Side-chain swaps in a minibinder against a bacterial thymidylate synthase family protein

The target is a bacterial thymidylate synthase/dCMP hydroxymethylase domain-containing protein.

Target sequence: MKQIITKTAGLAWQTALKCVDEEGHKVKDGVKDLKEVMNVFLTVENPDQSDLILEKFADQAMVDWMRKNFLSLEPVANWGYSYGQRFTDYYGIDQIAGIVEKLKKNQESKSATITLMDPKGDVGHMPCIVALDFKIRDGKLMTTAFFRSQDVGKKIYADIICLGEISKKIADAVNTKNGELNILIVSLHLYEEDRDKFTPVLKS

Starting binder sequence: RSIAQEIVAEVAEQNQLFKDMLEAAGIYDLVTNGGLSDEEVFEVLEDKLSEYFDDRENLNEVLEKLREIYDAQ

Predicted complex (target, then binder):
Amino acid sequence: MKQIITKTAGLAWQTALKCVDEEGHKVKDGVKDLKEVMNVFLTVENPDQSDLILEKFADQAMVDWMRKNFLSLEPVANWGYSYGQRFTDYYGIDQIAGIVEKLKKNQESKSATITLMDPKGDVGHMPCIVALDFKIRDGKLMTTAFFRSQDVGKKIYADIICLGEISKKIADAVNTKNGELNILIVSLHLYEEDRDKFTPVLKS
Amino acid sequence: RSIAQEIVAEVAEQNQLFKDMLEAAGIYDLVTNGGLSDEEVFEVLEDKLSEYFDDRENLNEVLEKLREIYDAQ
């Protein structure tokens, strides 16, 4: 298991990229080659805070689209899902509102967890975020996310930004400070074809 | 429009998030109205949408569903 602790999302992106680039194993995804580090535990201490790495290198179109995905109540296509549906309209259930209500009732709750998986419906296309857990400790909301899969080049920073926005919204609604974002990633990977695209991030 | 372009346009009209993805990738006009052959449309989708999926399994599911619609024409 690999542990990475960084202050901000851009530093997390850079450090995770370096980890995969330097320590990753060659694996295939169909005909594509990738490097992979399995079972990475990543902590972002201030997930809401921007930094120069994000400002200079993040693809804002990816961030904007991911934010829309996190908020949308419509699927990506007629047969899929959006994260917004899984968070706030999952079979008619608003899981985020449920977390807020639970934490208002009992700030020390150990059961403030949501799932994004659908064992009945997720046969071919399934979310990379499996579950989110929320704890209030020491006056701050600590969020833990479980990823079965994460593209360290193309998507990790957008997911961290959007998860930070969700955690901030919950923290505000329950009147606590927003704390760290902890992320377990089973498959942290970089497609070899993308390596040169992210060299600026690696060398920044 | 080729048949593939009509399908992509129809799916995008019904699914705003998919349309937003195509626009974010800079390919909406190209894959809905740009004079591409059917095969070229699927090649562009595979190439440009790979940025929006963690892995090929998720990308392939979307492409396979679009291809199923195409094959039913």
């Amino acid at each position: 298991m690999k542990q990475i602790i960084t202050k901000t999302a851009g530093l997390a992106w850079q450090t995770a990229l370096k980890c995969v680039d330097e320590e990753g194993h060659k694996v295939k995804d169909g005909v594509k080659d990738l490097k992979e580090v399995m079972n990475v535990f990543l902590t972002v201490e201030n997930p809401d805070q921007s930094d120069l790495i994000l400002e200079k290198f993040a693809d804002q179109a990816m961030v904007d689209w991911m934010r829309k995905n996190f908020l949308s109540l419509e699927p990506v296509a007629n047969w899929g899902y959006s994260y917004g549906q899984r968070f706030t309209d999952y079979y008619g259930i608003d899981q985020i509102a449920g977390i807020v209500e639970k934490l208002k009732k009992n700030q020390e709750s150990k059961s403030a967890t949501i799932t994004l998986m659908d064992p009945k419906g997720d046969v071919g296309h399934m979310p990379c975020i499996v579950a989110l857990d929320f704890k209030i400790r020491d006056g701050k909301l600590m969020t833990t996310a479980f990823f079965r899969s994460q593209d360290v080049g193309k998507k990790i920073y957008a997911d961290i930004i959007c998860l930070g926005e969700i955690s901030k919204k919950i923290a505000d609604a329950v009147n606590t400070k927003n704390g760290e974002l902890n992320i377990l990633i089973v498959s942290l990977h970089l497609y070899e074809e993308d390596r040169d695209k992210f060299t600026p991030v690696l060398k920044s | 429009r080729s048949i593939a372009q009509e399908i992509v346009a129809e799916v995008a009209e019904q699914n705003q998030l998919f349309k937003d993805m195509l626009e974010a990738a800079g390919i909406y006009d190209l894959v809905t109205n740009g004079g591409l052959s059917d095969e070229e449309v699927f090649e562009v989708l595979e190439d440009k949408l790979s940025e929006y999926f963690d892995d090929r399994e998720n990308l392939n599911e979307v492409l396979e569903k679009l291809r199923e619609i195409y094959d039913a024409q």

Every structure here is modeled, and every verdict on binding is a prediction drawn from those models, not a measurement.

1. In the starting binder, our working design for now, Arg56 lies against the target's Asp29 and like-charged Lys32, and its backbone hydrogen-bonds to Asp29. Does Arg56 to Gly give better affinity? No, predicted affinity is about equal, so the swap is set aside. Glycine keeps the backbone bond, and binder Asp54 gains one to target Tyr191. Lost packing and relief from charge repulsion may roughly cancel.

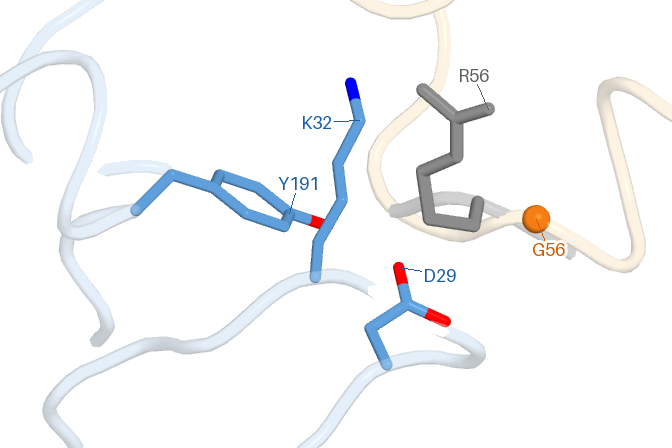
Binder Arg56 to Gly, with the old side chain in gray, the new residue in orange, and target Asp29, Lys32 and Tyr191 in blue. Each close-up shows one of several predicted models, with close polar atoms joined by dashes; only those that persist from model to model count as bonds in the text.

2. Binder Phe18 rests on target Val76, their backbones hydrogen-bonded, while binder Lys65 lies against target Trp79. Do Phe18 to Leu and Lys65 to Leu together improve binding? No, the mutant is predicted to bind worse. It cannot be placed reliably on the target, so there are no new contacts to read. Leucine may be a poor substitute for the broad ring, the long lysine chain, or both.

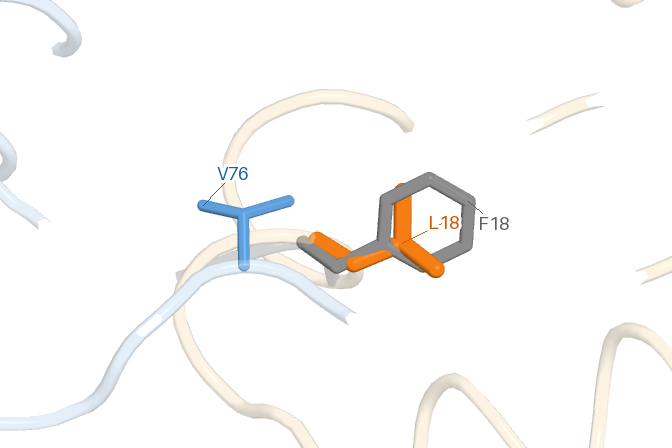
Binder Phe18 to Leu, beside target Val76.

3. Binder Gly35 sits in a loop with no steady target contact, and Arg56, as before, meets target Asp29 and Lys32. Which binds more tightly, the working design or a mutant with Gly35 to Asp and Arg56 to Ser? Neither; they look equivalent in the prediction, and the working design stays. Asp35 finds no lasting partner, while Ser56 keeps the backbone bond to Asp29 and adds a side-chain one. The arginine side chain again seems dispensable.

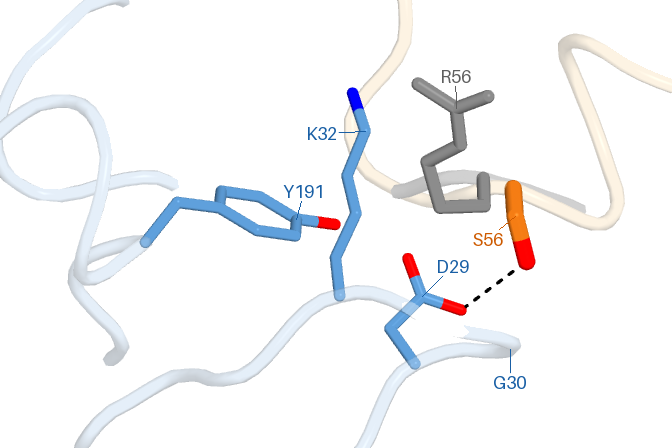
Binder Arg56 to Ser, with target Asp29, Gly30, Lys32 and Tyr191.

4. Val62, in the binder's last helix, only grazes target Trp79 and His125. Where does Val62 to Lys land relative to the working design? Below it in predicted binding, with no dependable model of the complex. One plausible reason is that a charged group tucked beside these rings would lose contact with water and find no opposite charge in return.

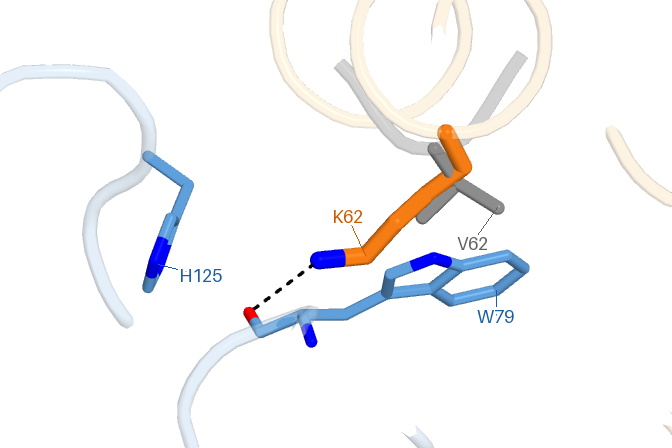
Binder Val62 to Lys, near target Trp79 and His125.

5. Stay with binder Val62 and its faint contact with target Trp79 and His125. Does Val62 to Tyr give better affinity? No, computed affinity is about the same, and valine stays. The ring reaches target Val76, Ala77 and Trp79, but hydrogen bonds from binder Gln14 to target Asn78 and from binder Phe18 to target Val76 disappear. There appears to be room for a ring, though the lost bonds may offset its packing.

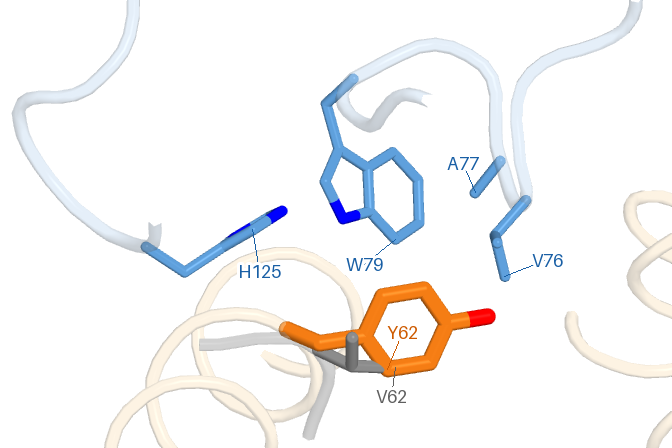
Binder Val62 to Tyr, with target Val76, Ala77, Trp79 and His125.

6. One helical turn along, binder Leu66 leans on target Trp79. Does Leu66 to Glu make the binder hold on better? No, it is expected to bind worse, and no trustworthy bound arrangement emerges. Leucine offers the tryptophan a nonpolar surface, so a carboxylate, which prefers to stay in water, is probably a poor replacement.

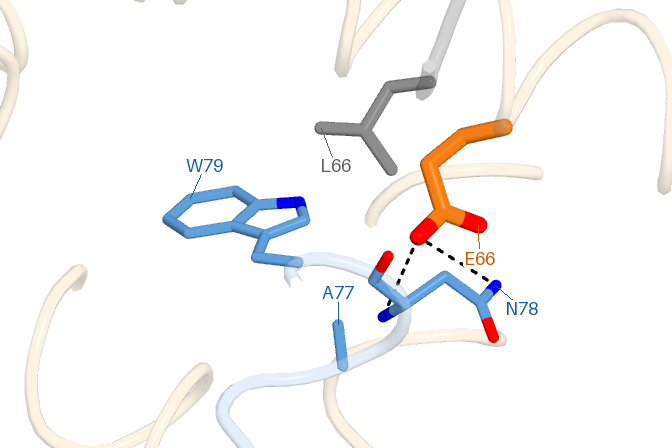
Binder Leu66 to Glu, near target Ala77, Asn78 and Trp79.

7. Binder Leu17, in the second helix, nestles among target Trp65, Lys68, Asn69 and Val76, its backbone hydrogen-bonded to Trp65; binder Glu57 just brushes target Gly124. Compare a mutant carrying Leu17 to Val and Glu57 to Gln with the working design: which binds more tightly? The working design does, by prediction, and the mutant's placement is uncertain. The shorter valine may underfill the site, although the effects of the two swaps cannot be separated.

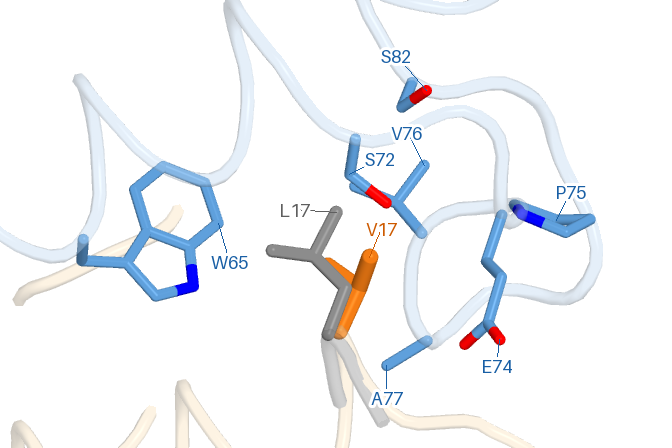
Binder Leu17 to Val, with target residues including Trp65, Ser72 and Val76.

8. Met21, also in the binder's second helix, lies against target Trp65. Where does Met21 to Trp land? Below the working design in the prediction, without a convincing bound structure. Aromatic rings can pack well together, but only with the right space and angle. Flexible methionine presumably fits where a bulky, rigid indole does not.

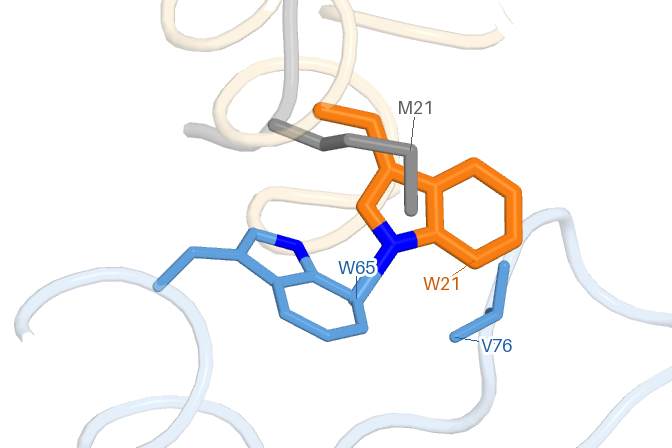
Binder Met21 to Trp, beside target Trp65 and Val76.

9. In the loop before the binder's last helix, Asp54 touches target Cys128 and forms a salt bridge with target Lys155, while its neighbor Asp55 pairs with target Arg148. Do Asp54 to Ala and Asp55 to Met give better affinity? No, predicted affinity is poorer, and the model cannot settle how the mutant sits. Removing both acids probably leaves this positive patch without partners, though the pair does not tell us which matters more.

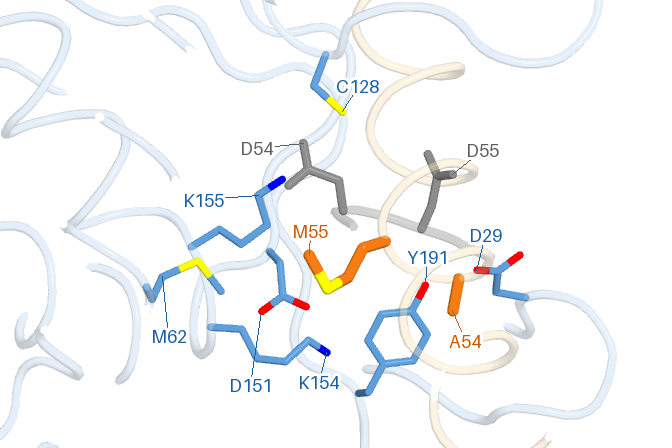
Binder Asp54 to Ala and Asp55 to Met, laid onto the working design's pose, with target residues including Cys128, Lys154 and Lys155.

10. Return to binder Leu17, surrounded by target Trp65, Lys68, Asn69 and Val76. Does Leu17 to Asn, on its own, improve binding? No, modeled binding is worse, and the complex is too uncertain to inspect. Asparagine is close to leucine in size but polar, which suggests that the leucine's nonpolar surface matters here.

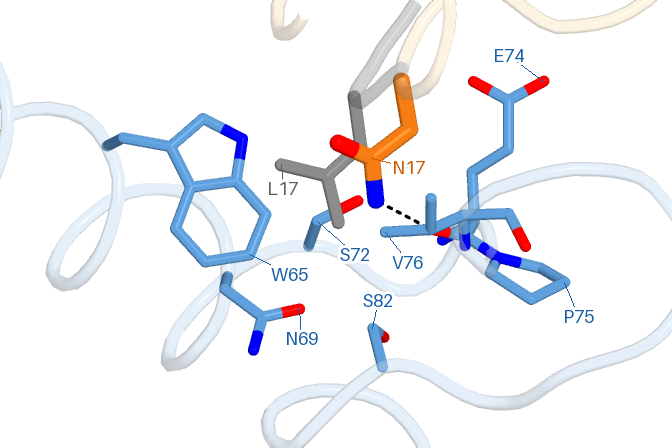
Binder Leu17 to Asn, with target residues including Trp65, Asn69 and Val76.

11. Now take binder Asp54 alone, with its contact to target Cys128 and its salt bridge to target Lys155. Which binds more tightly, the Asp54 to Val mutant or the working design? The working design is predicted to, and the mutant has no reliable position on the target. Since binder Asp55 is untouched, Asp54 seems to matter in its own right. Valine cannot make its polar interactions, and its branching may also strain the loop.

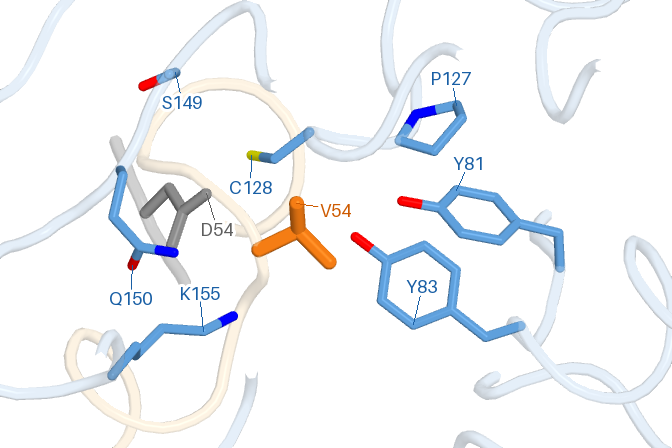
Binder Asp54 to Val, laid onto the working design's pose, with target residues including Tyr83, Cys128 and Lys155.

12. Glu61, in the binder's last helix, sits against target Gly124 and His125. Where does Glu61 to Lys fall relative to the working design? Below it in computed binding. The model gives no firm placement, and the glutamate has no salt bridge to lose, so the contacts do not explain the drop.

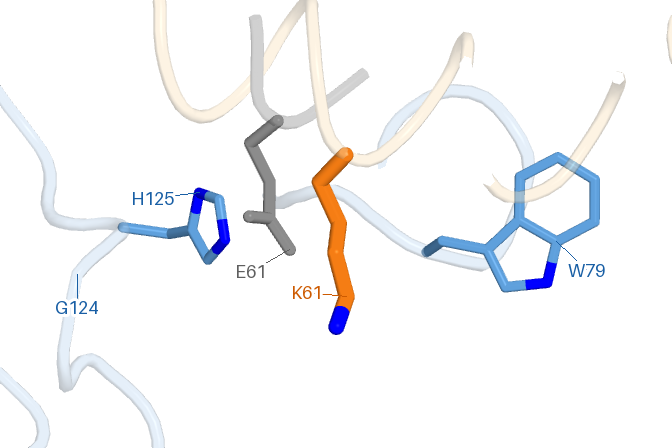
Binder Glu61 to Lys, near target Trp79, Gly124 and His125.

13. Consider the same binder Glu61, still against target Gly124 and His125. Does Glu61 to Tyr give better affinity? Yes, predicted affinity is better, and this mutant becomes the working design. Tyr61 keeps those contacts and also reaches target Trp79, as binder Val11 now does. A broad, uncharged ring may span these two target loops better than either glutamate or lysine.

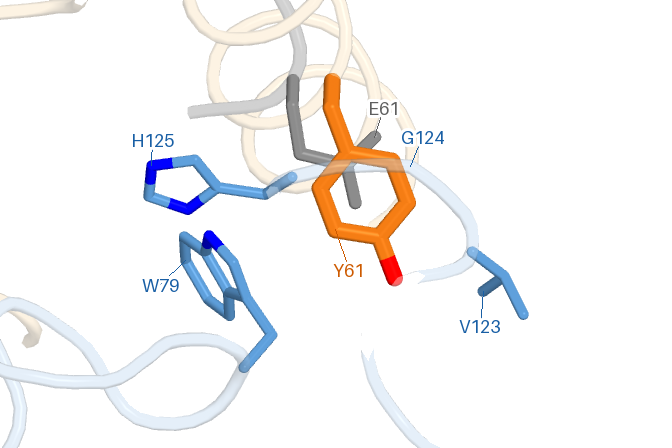
Binder Glu61 to Tyr, with target Trp79, Val123, Gly124 and His125.

14. Binder Glu51, in a loop, touches target Lys154 and forms a salt bridge with target Lys197, while lying near the target's like-charged Asp59. Does Glu51 to Gly improve binding? Yes, predicted binding rises by a large margin, and the swap joins Tyr61 in the working design. Gly51 itself hardly meets the target, but binder Asp54 gains packing and a hydrogen bond with target Tyr83, and binder Phe53 reaches target Val76. Some contacts lapse, including Tyr61's with target Trp79. Removing the repulsion, or letting the loop settle through glycine's flexibility, may outweigh the lost salt bridge.

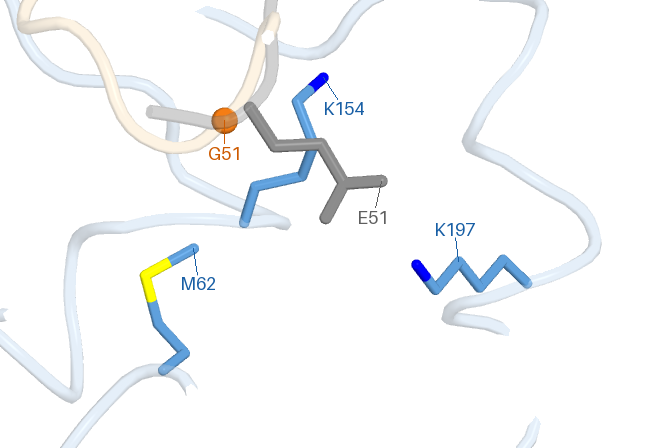
Binder Glu51 to Gly, near target Met62, Lys154 and Lys197.

15. Binder Leu17 still sits among target Trp65, Lys68, Asn69 and Val76, and binder Ile69 rests on target Trp79. Which binds more tightly, the working design or a mutant with Leu17 to Glu and Ile69 to Val? The working design, by a wide predicted margin. Glu17 hydrogen-bonds to target Ser72 but no longer packs against Trp65, Lys68 or Asn69, and Val69 has no steady contact. Lost packing is the likely cost, at either site or both.

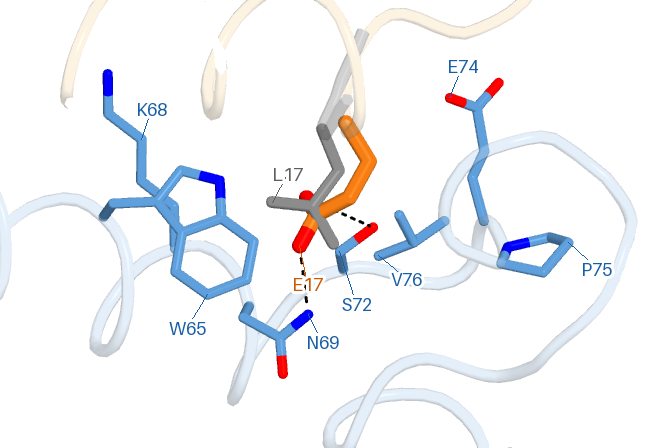
Binder Leu17 to Glu, with target residues including Trp65, Lys68, Asn69 and Ser72.

16. Binder Val62 and Ile69 both touch target Trp79 in the working design. Where does a mutant with Val62 to Phe and Ile69 to Lys land? Above it in predicted binding, so both swaps are carried forward. Phe62 covers target Val76, Ala77 and Trp79, Lys69 keeps contact with Trp79, and binder Tyr61 regains it, although hydrogen bonds to target Asn78 are lost. Fuller packing on this loop may explain the gain. Yet tyrosine at 62 makes similar contacts without benefit in the starting binder, so the absent hydroxyl, Lys69 or the swaps already kept could each matter.

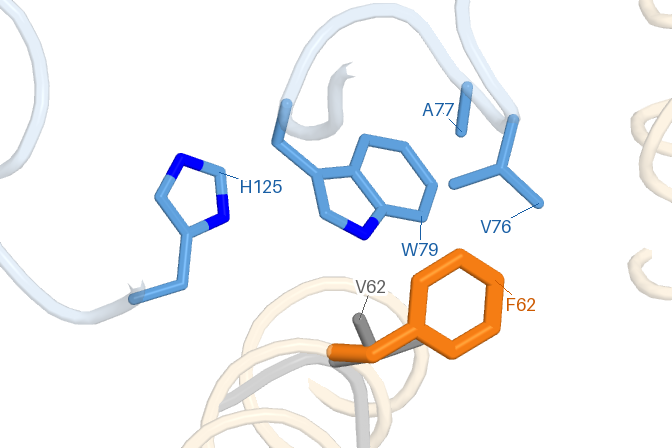
Binder Val62 to Phe, with target Val76, Ala77, Trp79 and His125.

17. Binder Leu17 now touches target Ser72 as well as Trp65, Lys68, Asn69 and Val76, while binder Ser50 only skims target Lys154. Do Leu17 to Trp and Ser50 to Gln give better affinity? No, computed affinity is far poorer. Trp17 meets target Trp65, Val76 and Ser82 and hydrogen-bonds to Asn69, but loses the backbone bond to Trp65; Gln50 reaches target Lys32. Binder Asn15, Phe18 and Ala24 each lose packing, which suggests that the large ring displaces its neighbors, though Gln50 may share the blame.

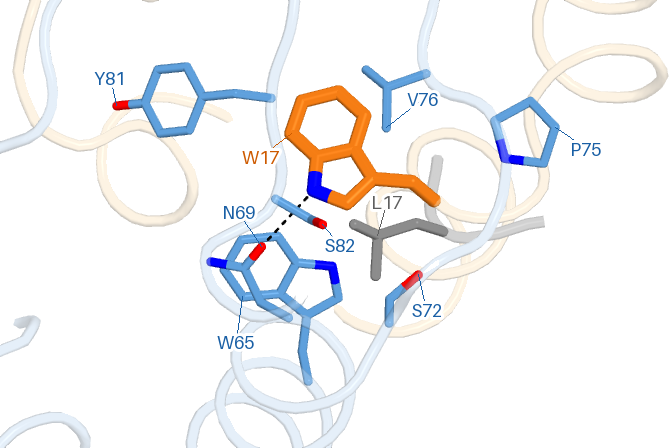
Binder Leu17 to Trp, with target residues including Trp65, Asn69, Val76 and Ser82.

18. Binder Phe53, in the loop beside Asp54, now makes only glancing contact with target Val76 and Lys155. Does Phe53 to Leu improve binding? No, predicted binding stays about the same, and phenylalanine remains. Leu53 settles against Val76 and Asp54 forms a salt bridge with Lys155, while binder Tyr61 loses target Trp79. The gains and losses seem to balance.

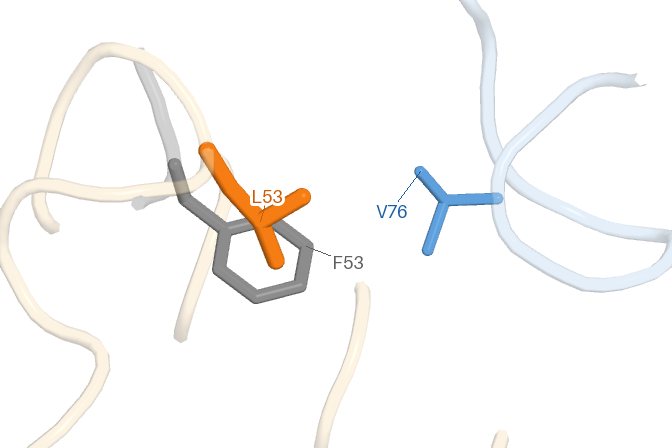
Binder Phe53 to Leu, beside target Val76.

The best design overall is mutant 16, which carries Glu51 to Gly, Glu61 to Tyr, Val62 to Phe and Ile69 to Lys. It is predicted to bind far better than the start, and its interface is modeled with confidence.

Final binder sequence: RSIAQEIVAEVAEQNQLFKDMLEAAGIYDLVTNGGLSDEEVFEVLEDKLSGYFDDRENLNYFLEKLREKYDAQ

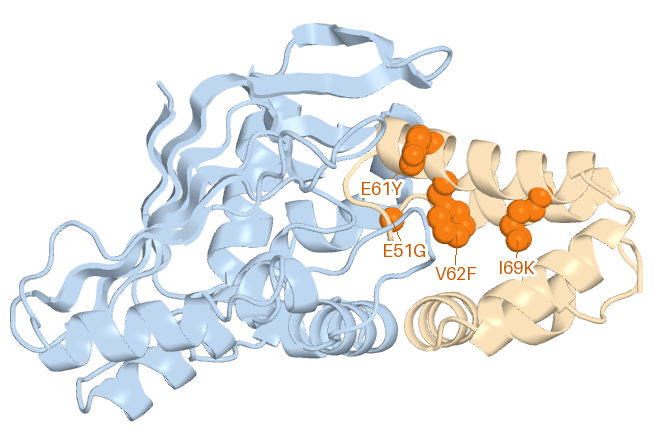
The whole final complex, with the target in pale blue, the binder in pale orange and the side chains that differ from the start as orange spheres.

So what does this target want from a binder? The predictions favor broad packing around the target's Val76, Ala77 and Trp79. The best design supplies it with aromatic rings at binder positions 18, 61 and 62, leucine at 66 and long lysine chains at 65 and 69. Around target Trp65, they favor medium-sized nonpolar side chains, namely binder Leu17 and Met21; binder Tyr52 also packs there but is untested.

In the binder's loop, the predictions favor glycine at 51 and aspartate at 54, which in the final model hydrogen-bonds to target Tyr81, Tyr83 and the Cys128 backbone. Binder Asp55 pairs with target Arg148, though it is never changed alone. Binder positions 35, 53 and 56 tolerate the swaps tried.

The predictions disfavor lysine at binder position 61 or 62, glutamate at 66, tryptophan at 21 and loss of the acid at 54. They also argue for leaving binder Leu17 alone, since every mutant with a smaller, larger, polar or charged residue there fares worse, although only asparagine is tested by itself.